Substitutions in a minibinder against a TfoX/Sxy family protein

Target, a TfoX/Sxy family protein from Xanthomonadales, possibly a single domain: MATDLSFVEFISEQAALGARISHKKMFGEYAIYVDTKMVGLACDNSLFVKPAAMTSDLTAGFPVRAPYPGGKPHPVVDELLDEPDRLRQLLLATAACMPEPKLRAPKKTTKSKRSVSTTV

Starting minibinder, 84 residues: DSSEIAILIRFIITLIKDLAEDNPEFRDLLKKLEAAESEEEIARTIKNILKHNYKFIVEHLDDDDEVEYFKDLVKALFKFIDSQ

A model of the two together, with the target as the first chain:
């Protein structure tokens, strides 16, 4: 249970989106981003793409399963890794359906460190 | 069912290990997990950690995608634990 970085690099290579595709490590697996929107997950060395009504025709016929137990079912599109034009079309269409992630404020302990001081 | 719980627990342990690399407060939590001697004890320890530290963990995640992923994992874990 984990995803190899080489698998993620292969996804990026086959999608041929250059700097438009990126990834982030998430608890041993990888989130896949296109145009700064999360379009899917690479889990257990399989590519799970977020389902959307707008992309249902593009994902029809692929196996559907959860990326982890109890998770939302996703199309599993490993076979598209051998069809770069279809993979790219799906990832771009999926990104068009997804919201921008909001970055959180930097984690800082400076405010919770006190300026108290007092006794020496 | 118990293999599904073990998979979800591994995700949470991986998260705690990653947080503990930069945040000493999480190292004590990791030690509690390492002291657990059975799958049942590990599951109870994870449940207690999540119950008492949920908000603190969320505050240390990088973005909303990571927060949503964490929330989904926790919900799934509790669903499977509570169904036993």
């Amino acid at each position: 249970m984990a995803t190899d970085l080489s698998f993620v690099e292969f996804i990026s290579e086959q999608a041929a989106l250059g700097a438009r595709i990126s990834h982030k490590k998430m608890f041993g697996e990888y989130a896949i981003y296109v145009d700064t929107k999360m379009v899917g997950l690479a889990c257990d060395n399989s590519l799970f793409v977020k389902p959307a009504a707008m992309t249902s025709d593009l994902t029809a016929g692929f196996p559907v399963r959860a990326p982890y137990p109890g998770g939302k079912p996703h199309p599993v599109v490993d076979e598209l890794l051998d069809e770069p034009d279809r993979l790219r079309q799906l990832l771009l269409a999926t990104a068009a359906c997804m919201p921008e992630p909001k970055l959180r404020a930097p984690k800082k302990t400076t405010k919770s460190k006190r300026s108290v001081s007092t006794t020496v | 069912d118990s293999s599904e719980i073990a998979i979800l627990i591994r995700f949470i342990i991986t998260l705690i290990k990653d947080l503990a690399e930069d945040n000493p407060e999480f190292r004590d939590l990791l030690k509690k997990l390492e002291a657990a001697e059975s799958e049942e004890e590990i599951a109870r320890t994870i449940k207690n950690i999540l119950k008492h530290n949920y908000k603190f963990i969320v505050e240390h995640l990088d973005d909303d995608d990571e927060v949503e992923y964490f929330k989904d994992l926790v919900k799934a874990l509790f669903k499977f634990i509570d169904s036993q």

The site comprised target strand residues K24, M26, Y33 and M38, and loop residues including F27, Y68, P69, K102 and R104. Binder helices 1 and 4 covered target F27, Y68 and P69, while the acidic run D62 to E66 paired with target K24 and R104.

All structures and outcomes here were computed, and none was measured. Each candidate was compared with the template, the best design up to that point. Residues are the binder's unless assigned to the target.

(1) E59K+V67K+F80W ranked lower than the starting template. The original residues had only grazed target K107, R104 and P69, respectively, and the candidate could not be placed reliably. The added lysines may have been repelled by the target's basic loop.

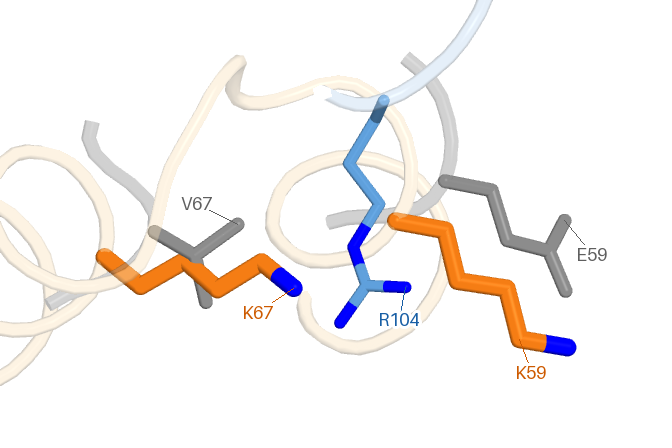
V67K and E59K near target R104, with old side chains gray, new ones orange and target residues blue, as in all close-ups. Dashes in these pictures mark polar contacts in a single prediction; the description keeps to bonds found in a majority of the models.

(2) F11R+L19Y+L61A scored below the template. F11 had packed against target M1 and Y68, whereas R11 formed a salt bridge to target E29 and a hydrogen bond to the target P67 backbone. These polar contacts may not have repaid the lost packing. A61 also lost a faint contact with target F27, and position 19 stayed off the interface.

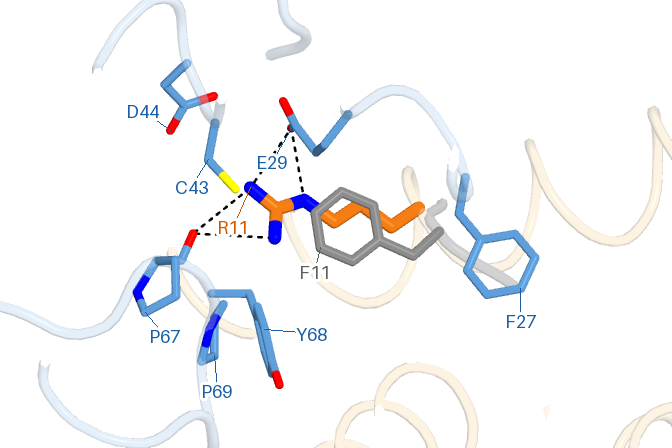
F11R with target F27, E29, P67, Y68 and P69.

(3) With L8I+A76Q, computed binding went down sharply. L8 had rested on target P69, and A76 had lain at the edge of target P69 and G70. No dependable pose emerged, but a differently branched residue or a longer polar one could have crowded this loop.

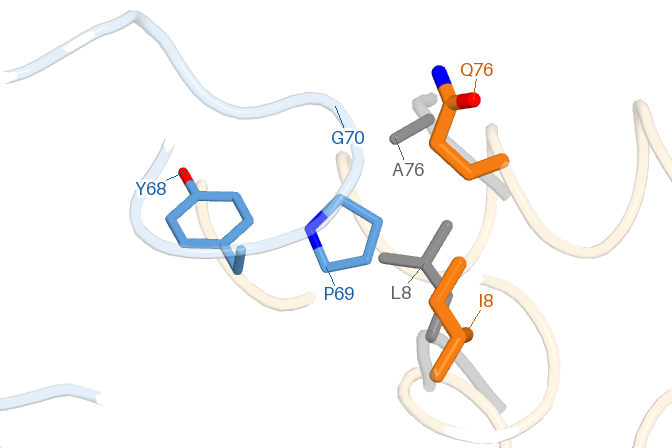
A76Q and L8I beside target Y68, P69 and G70.

(4) L19Y+E66Y+D72I was less likely to bind, by the model, and took a different pose. Y66 still touched target M26 and F27 and reached target A31, M38 and L41, but E66's salt bridge to target K24 was gone. I72 lost D72's hydrogen bond and packing with target Y68, while Y19 merely brushed target K111. The wider hydrophobic contact apparently did not compensate.

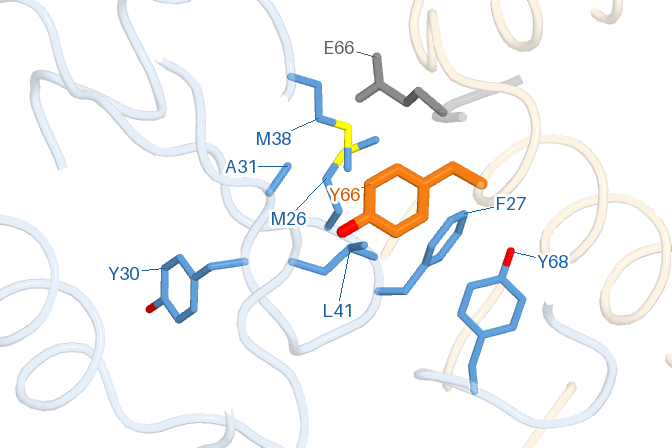
E66Y with target M26, F27, A31, M38 and L41, the old binder laid onto the new pose.

(5) V74S ranked level with the template and was not kept. Neither valine nor serine touched the target steadily, which probably explains the indifference. Elsewhere, E66 added packing against target K24.

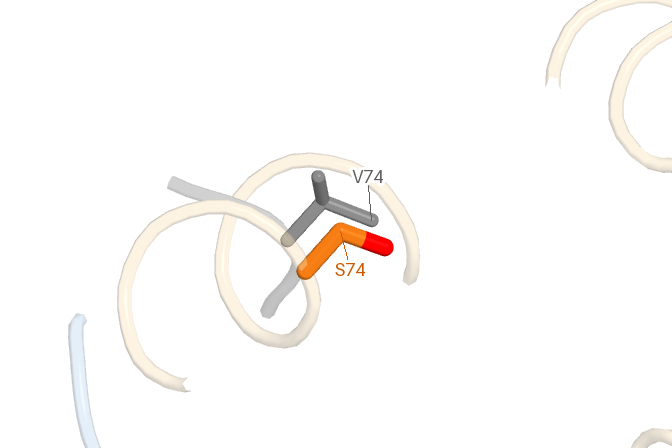
V74S, with no target residue close enough to draw.

(6) L61E+E66M ranked lower. L61 had lightly touched target F27 and R104, and E66 had paired with target K24 while packing on target M26 and F27. The complex became too uncertain to separate the effect of a charge at 61 from that of removing one at 66.

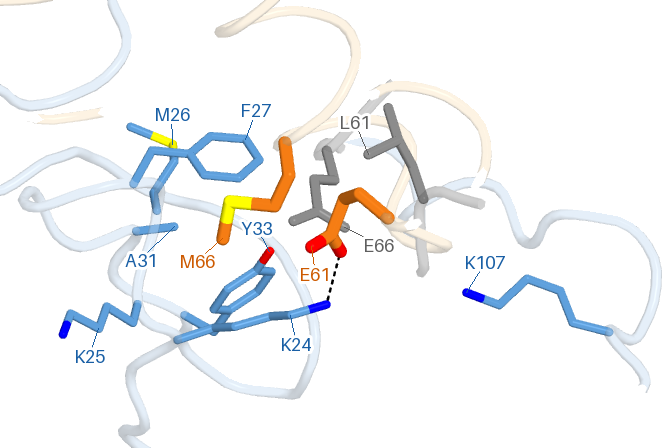
E66M and L61E with target K24, M26, F27 and K107.

(7) L15M left computed binding essentially unchanged, and the template stood. Methionine packed on target F27 as leucine had, consistent with an even exchange of similarly sized hydrophobic side chains.

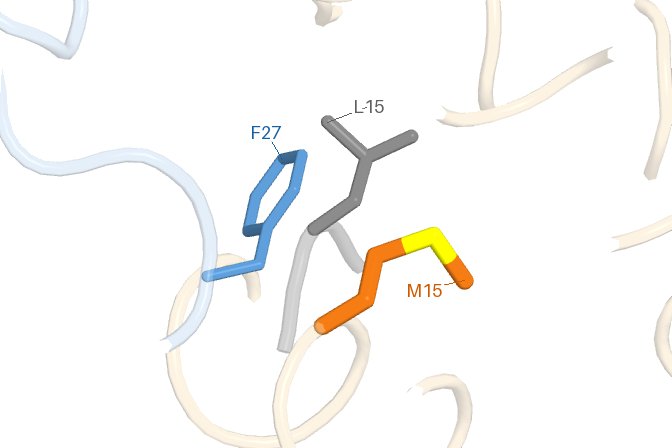
L15M beside target F27.

(8) D72S scored about the same as the template and was not adopted. Serine preserved both the hydrogen bond and the packing with target Y68, suggesting that this contact did not require a negative charge.

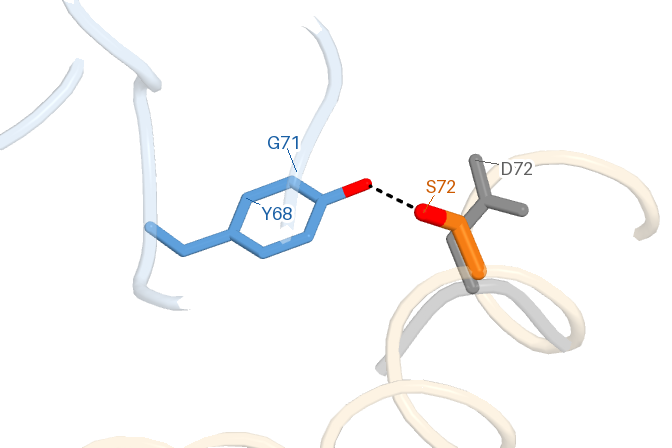
D72S with target Y68 and G71.

(9) L61D+D65Y ranked far lower, with no reliable pose. D65 had hydrogen-bonded to target Y33 and packed against target Y33 and M38, where a tyrosine ring may not have fitted. Alternatively, L61D may have unsettled the binder's loop by replacing a hydrophobic residue with an acid.

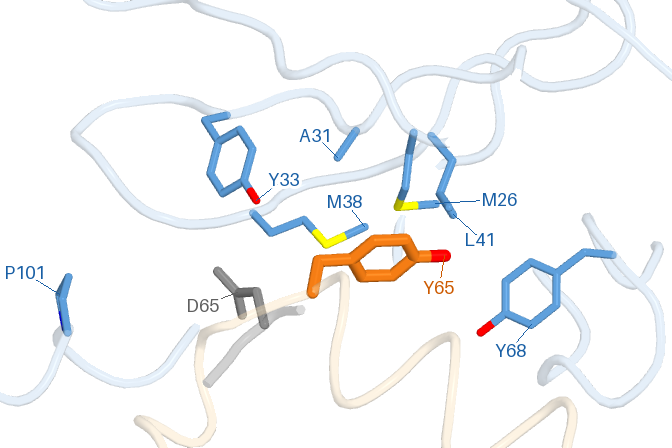
D65Y among target M26, Y33, M38 and L41.

(10) For D63Q+D72Y+L73R, computed binding fell steeply, and the binder's position was unresolved. D63 had formed a salt bridge with target K24, D72 had hydrogen-bonded to target Y68, and L73 had covered target F27 and Y68. Burying arginine against those rings was a plausible cost, although no substitution was isolated.

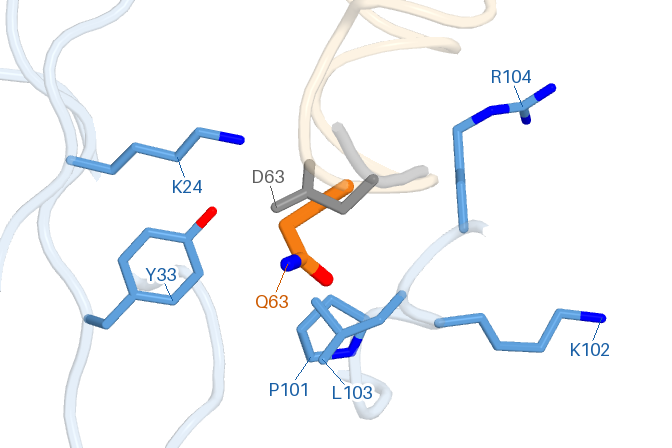
D63Q with target K24, Y33 and P101 to R104, the candidate laid onto the template's pose.

(11) D18S+E66S+D72R was much less likely to bind, by the model, and gave no trustworthy structure. D18 had only skimmed target F27, but E66 and D72 had engaged target K24 and Y68, respectively. Losing these acids and adding arginine probably suited the lysine-rich surface poorly.

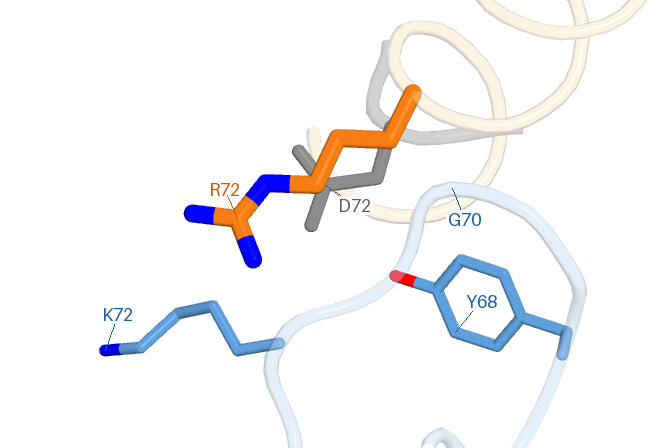
D72R near target Y68, G70 and K72.

(12) E4D+Y69M ranked higher and became the template. D4 stayed on target P69, and M69 retained the tyrosine's packing on target M26, F27 and Y68. The pose shifted, and V58 gained a backbone hydrogen bond to target R104. Flexible methionine may have let helix 4 seat better, though the two substitutions came together.

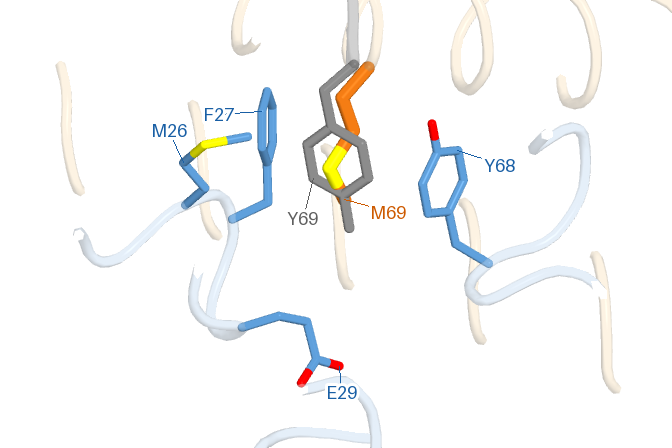
Y69M with target M26, F27, E29 and Y68.

(13) With F11M, computed binding went up again, and the substitution was carried forward. In the shifted pose, F11 had touched target F27, E29 and Y68, while M11 kept only the aromatic partners. I7 gained packing on target M1, and D63 exchanged its salt bridge to target K24 for packing on target L103. A pliable hydrophobic chain seemed to fit between the rings better than another ring.

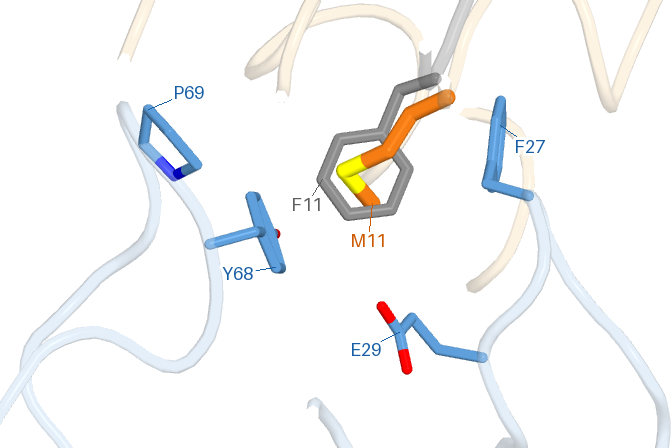
F11M with target F27, E29, Y68 and P69.

(14) D4E+D18E+D72E ranked alongside the template, which was retained. E4 still packed on target P69, and the longer E18 turned a marginal contact with target K25 into a salt bridge. E72 kept the hydrogen bond to target Y68 but lost the packing, and D64 stopped packing on target K102. Gains and losses may have cancelled.

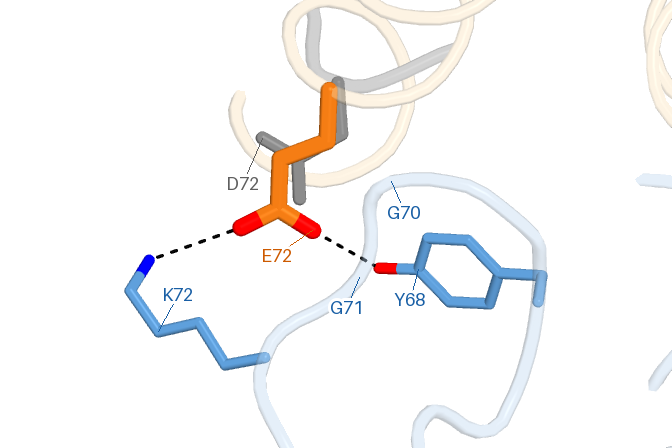
D72E with target Y68, G70, G71 and K72.

(15) F56L+D62E made no clear difference to computed binding and was set aside. Position 56 remained off the interface. E62 lost D62's packing on target K24 but kept that salt bridge and the backbone hydrogen bond with target R104. Neighbouring acids traded partners, with D65 replacing D63 at target Y33, suggesting an adaptable polar network.

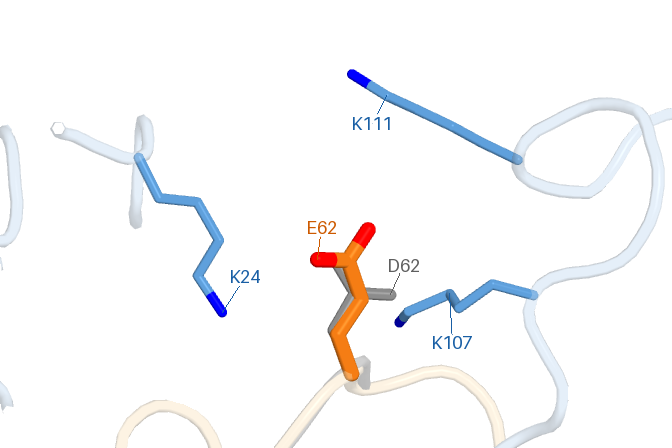
D62E with target K24, K107 and K111, the old binder laid onto the new pose.

(16) I13V+L15G+E66M scored on a par with the template and did not replace it. Position 13 made no steady target contact, and G15 nearly lost touch with target F27. M66 packed on target K24, M26 and F27 without E66's salt bridge. Possibly in compensation, L61 packed on target F27 and D63 paired again with target K24. An acid at 66 was thus dispensable in this setting.

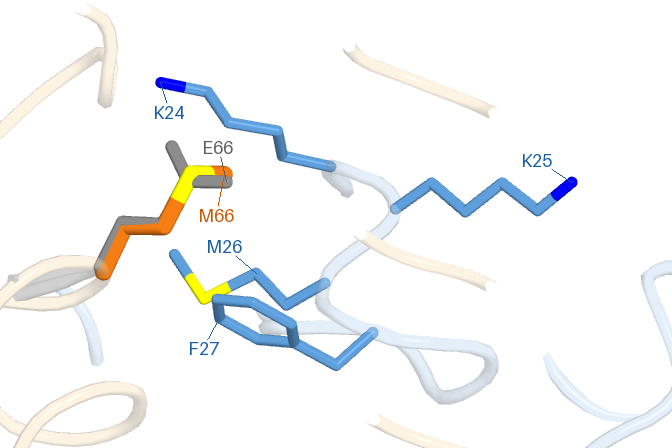
E66M with target K24, K25, M26 and F27.

(17) E59N+L73I+F80R scored above the template and replaced it. I73 covered target F27 and Y68 as leucine had, and N59 remained at the fringe of target R104 and K107. R80 came just within reach of target P69 and G70, whereas F80 had made no steady contact, and I7 lost its packing on target M1. These small changes did not explain the gain.

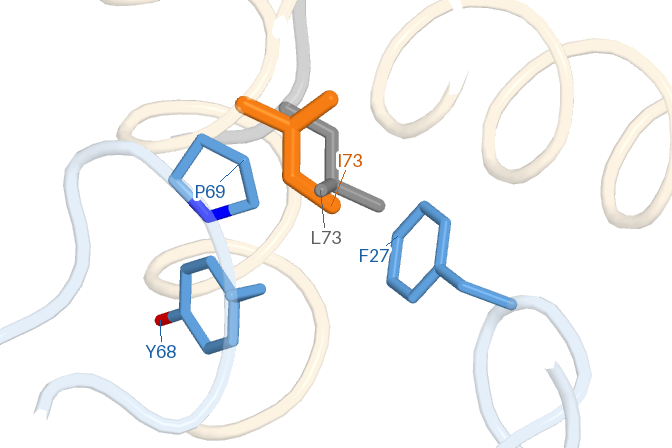
L73I with target F27, Y68 and P69.

Candidate 17 was the best design, carrying E4D+F11M+E59N+Y69M+L73I+F80R. It ranked far higher than the start, and its interface was predicted with confidence.

Final sequence: DSSDIAILIRMIITLIKDLAEDNPEFRDLLKKLEAAESEEEIARTIKNILKHNYKFIVNHLDDDDEVEMFKDIVKALFKRIDSQ

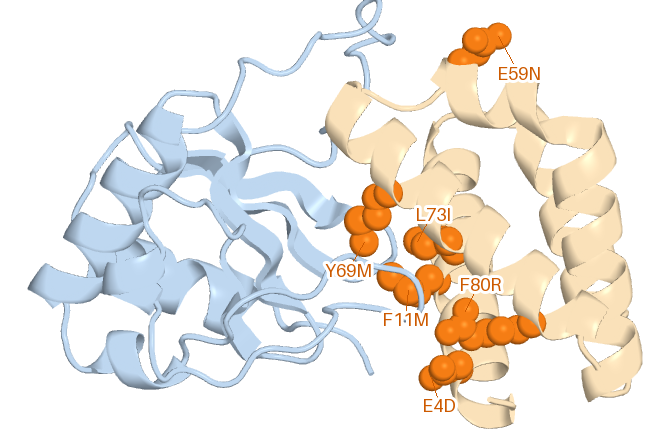
The final complex, target pale blue and binder pale orange, with side chains that differ from the start as orange spheres.

The predictions favored hydrophobic cover for target F27 and Y68, supplied by M11, M69 and I73, with T14, L15 and F70 also on target F27. Methionine was preferred to phenylalanine at 11, the only gain traced to a single substitution, while 15 tolerated even glycine in one combination. D4, I7 and L8 covered target P69. At 72, aspartate, serine and glutamate all served as hydrogen-bond partners for target Y68.

The predictions also favored an acidic run facing the target's basic residues. In the final model, D62 and E66 paired with target K24, D65 with target K50, and D63 hydrogen-bonded to target Y33. Backbone hydrogen bonds from V58 through D64 held target K102, R104 and K107, and D18 in helix 1 paired with target K25.

Changes to avoid were less certain, because each came in a group. Lower-ranking candidates carried arginine at 11 or 73, lysine at 59 and 67, tyrosine at 65 or 66, isoleucine, tyrosine or arginine at 72, a replacement for L61, or L8I+A76Q beside target P69.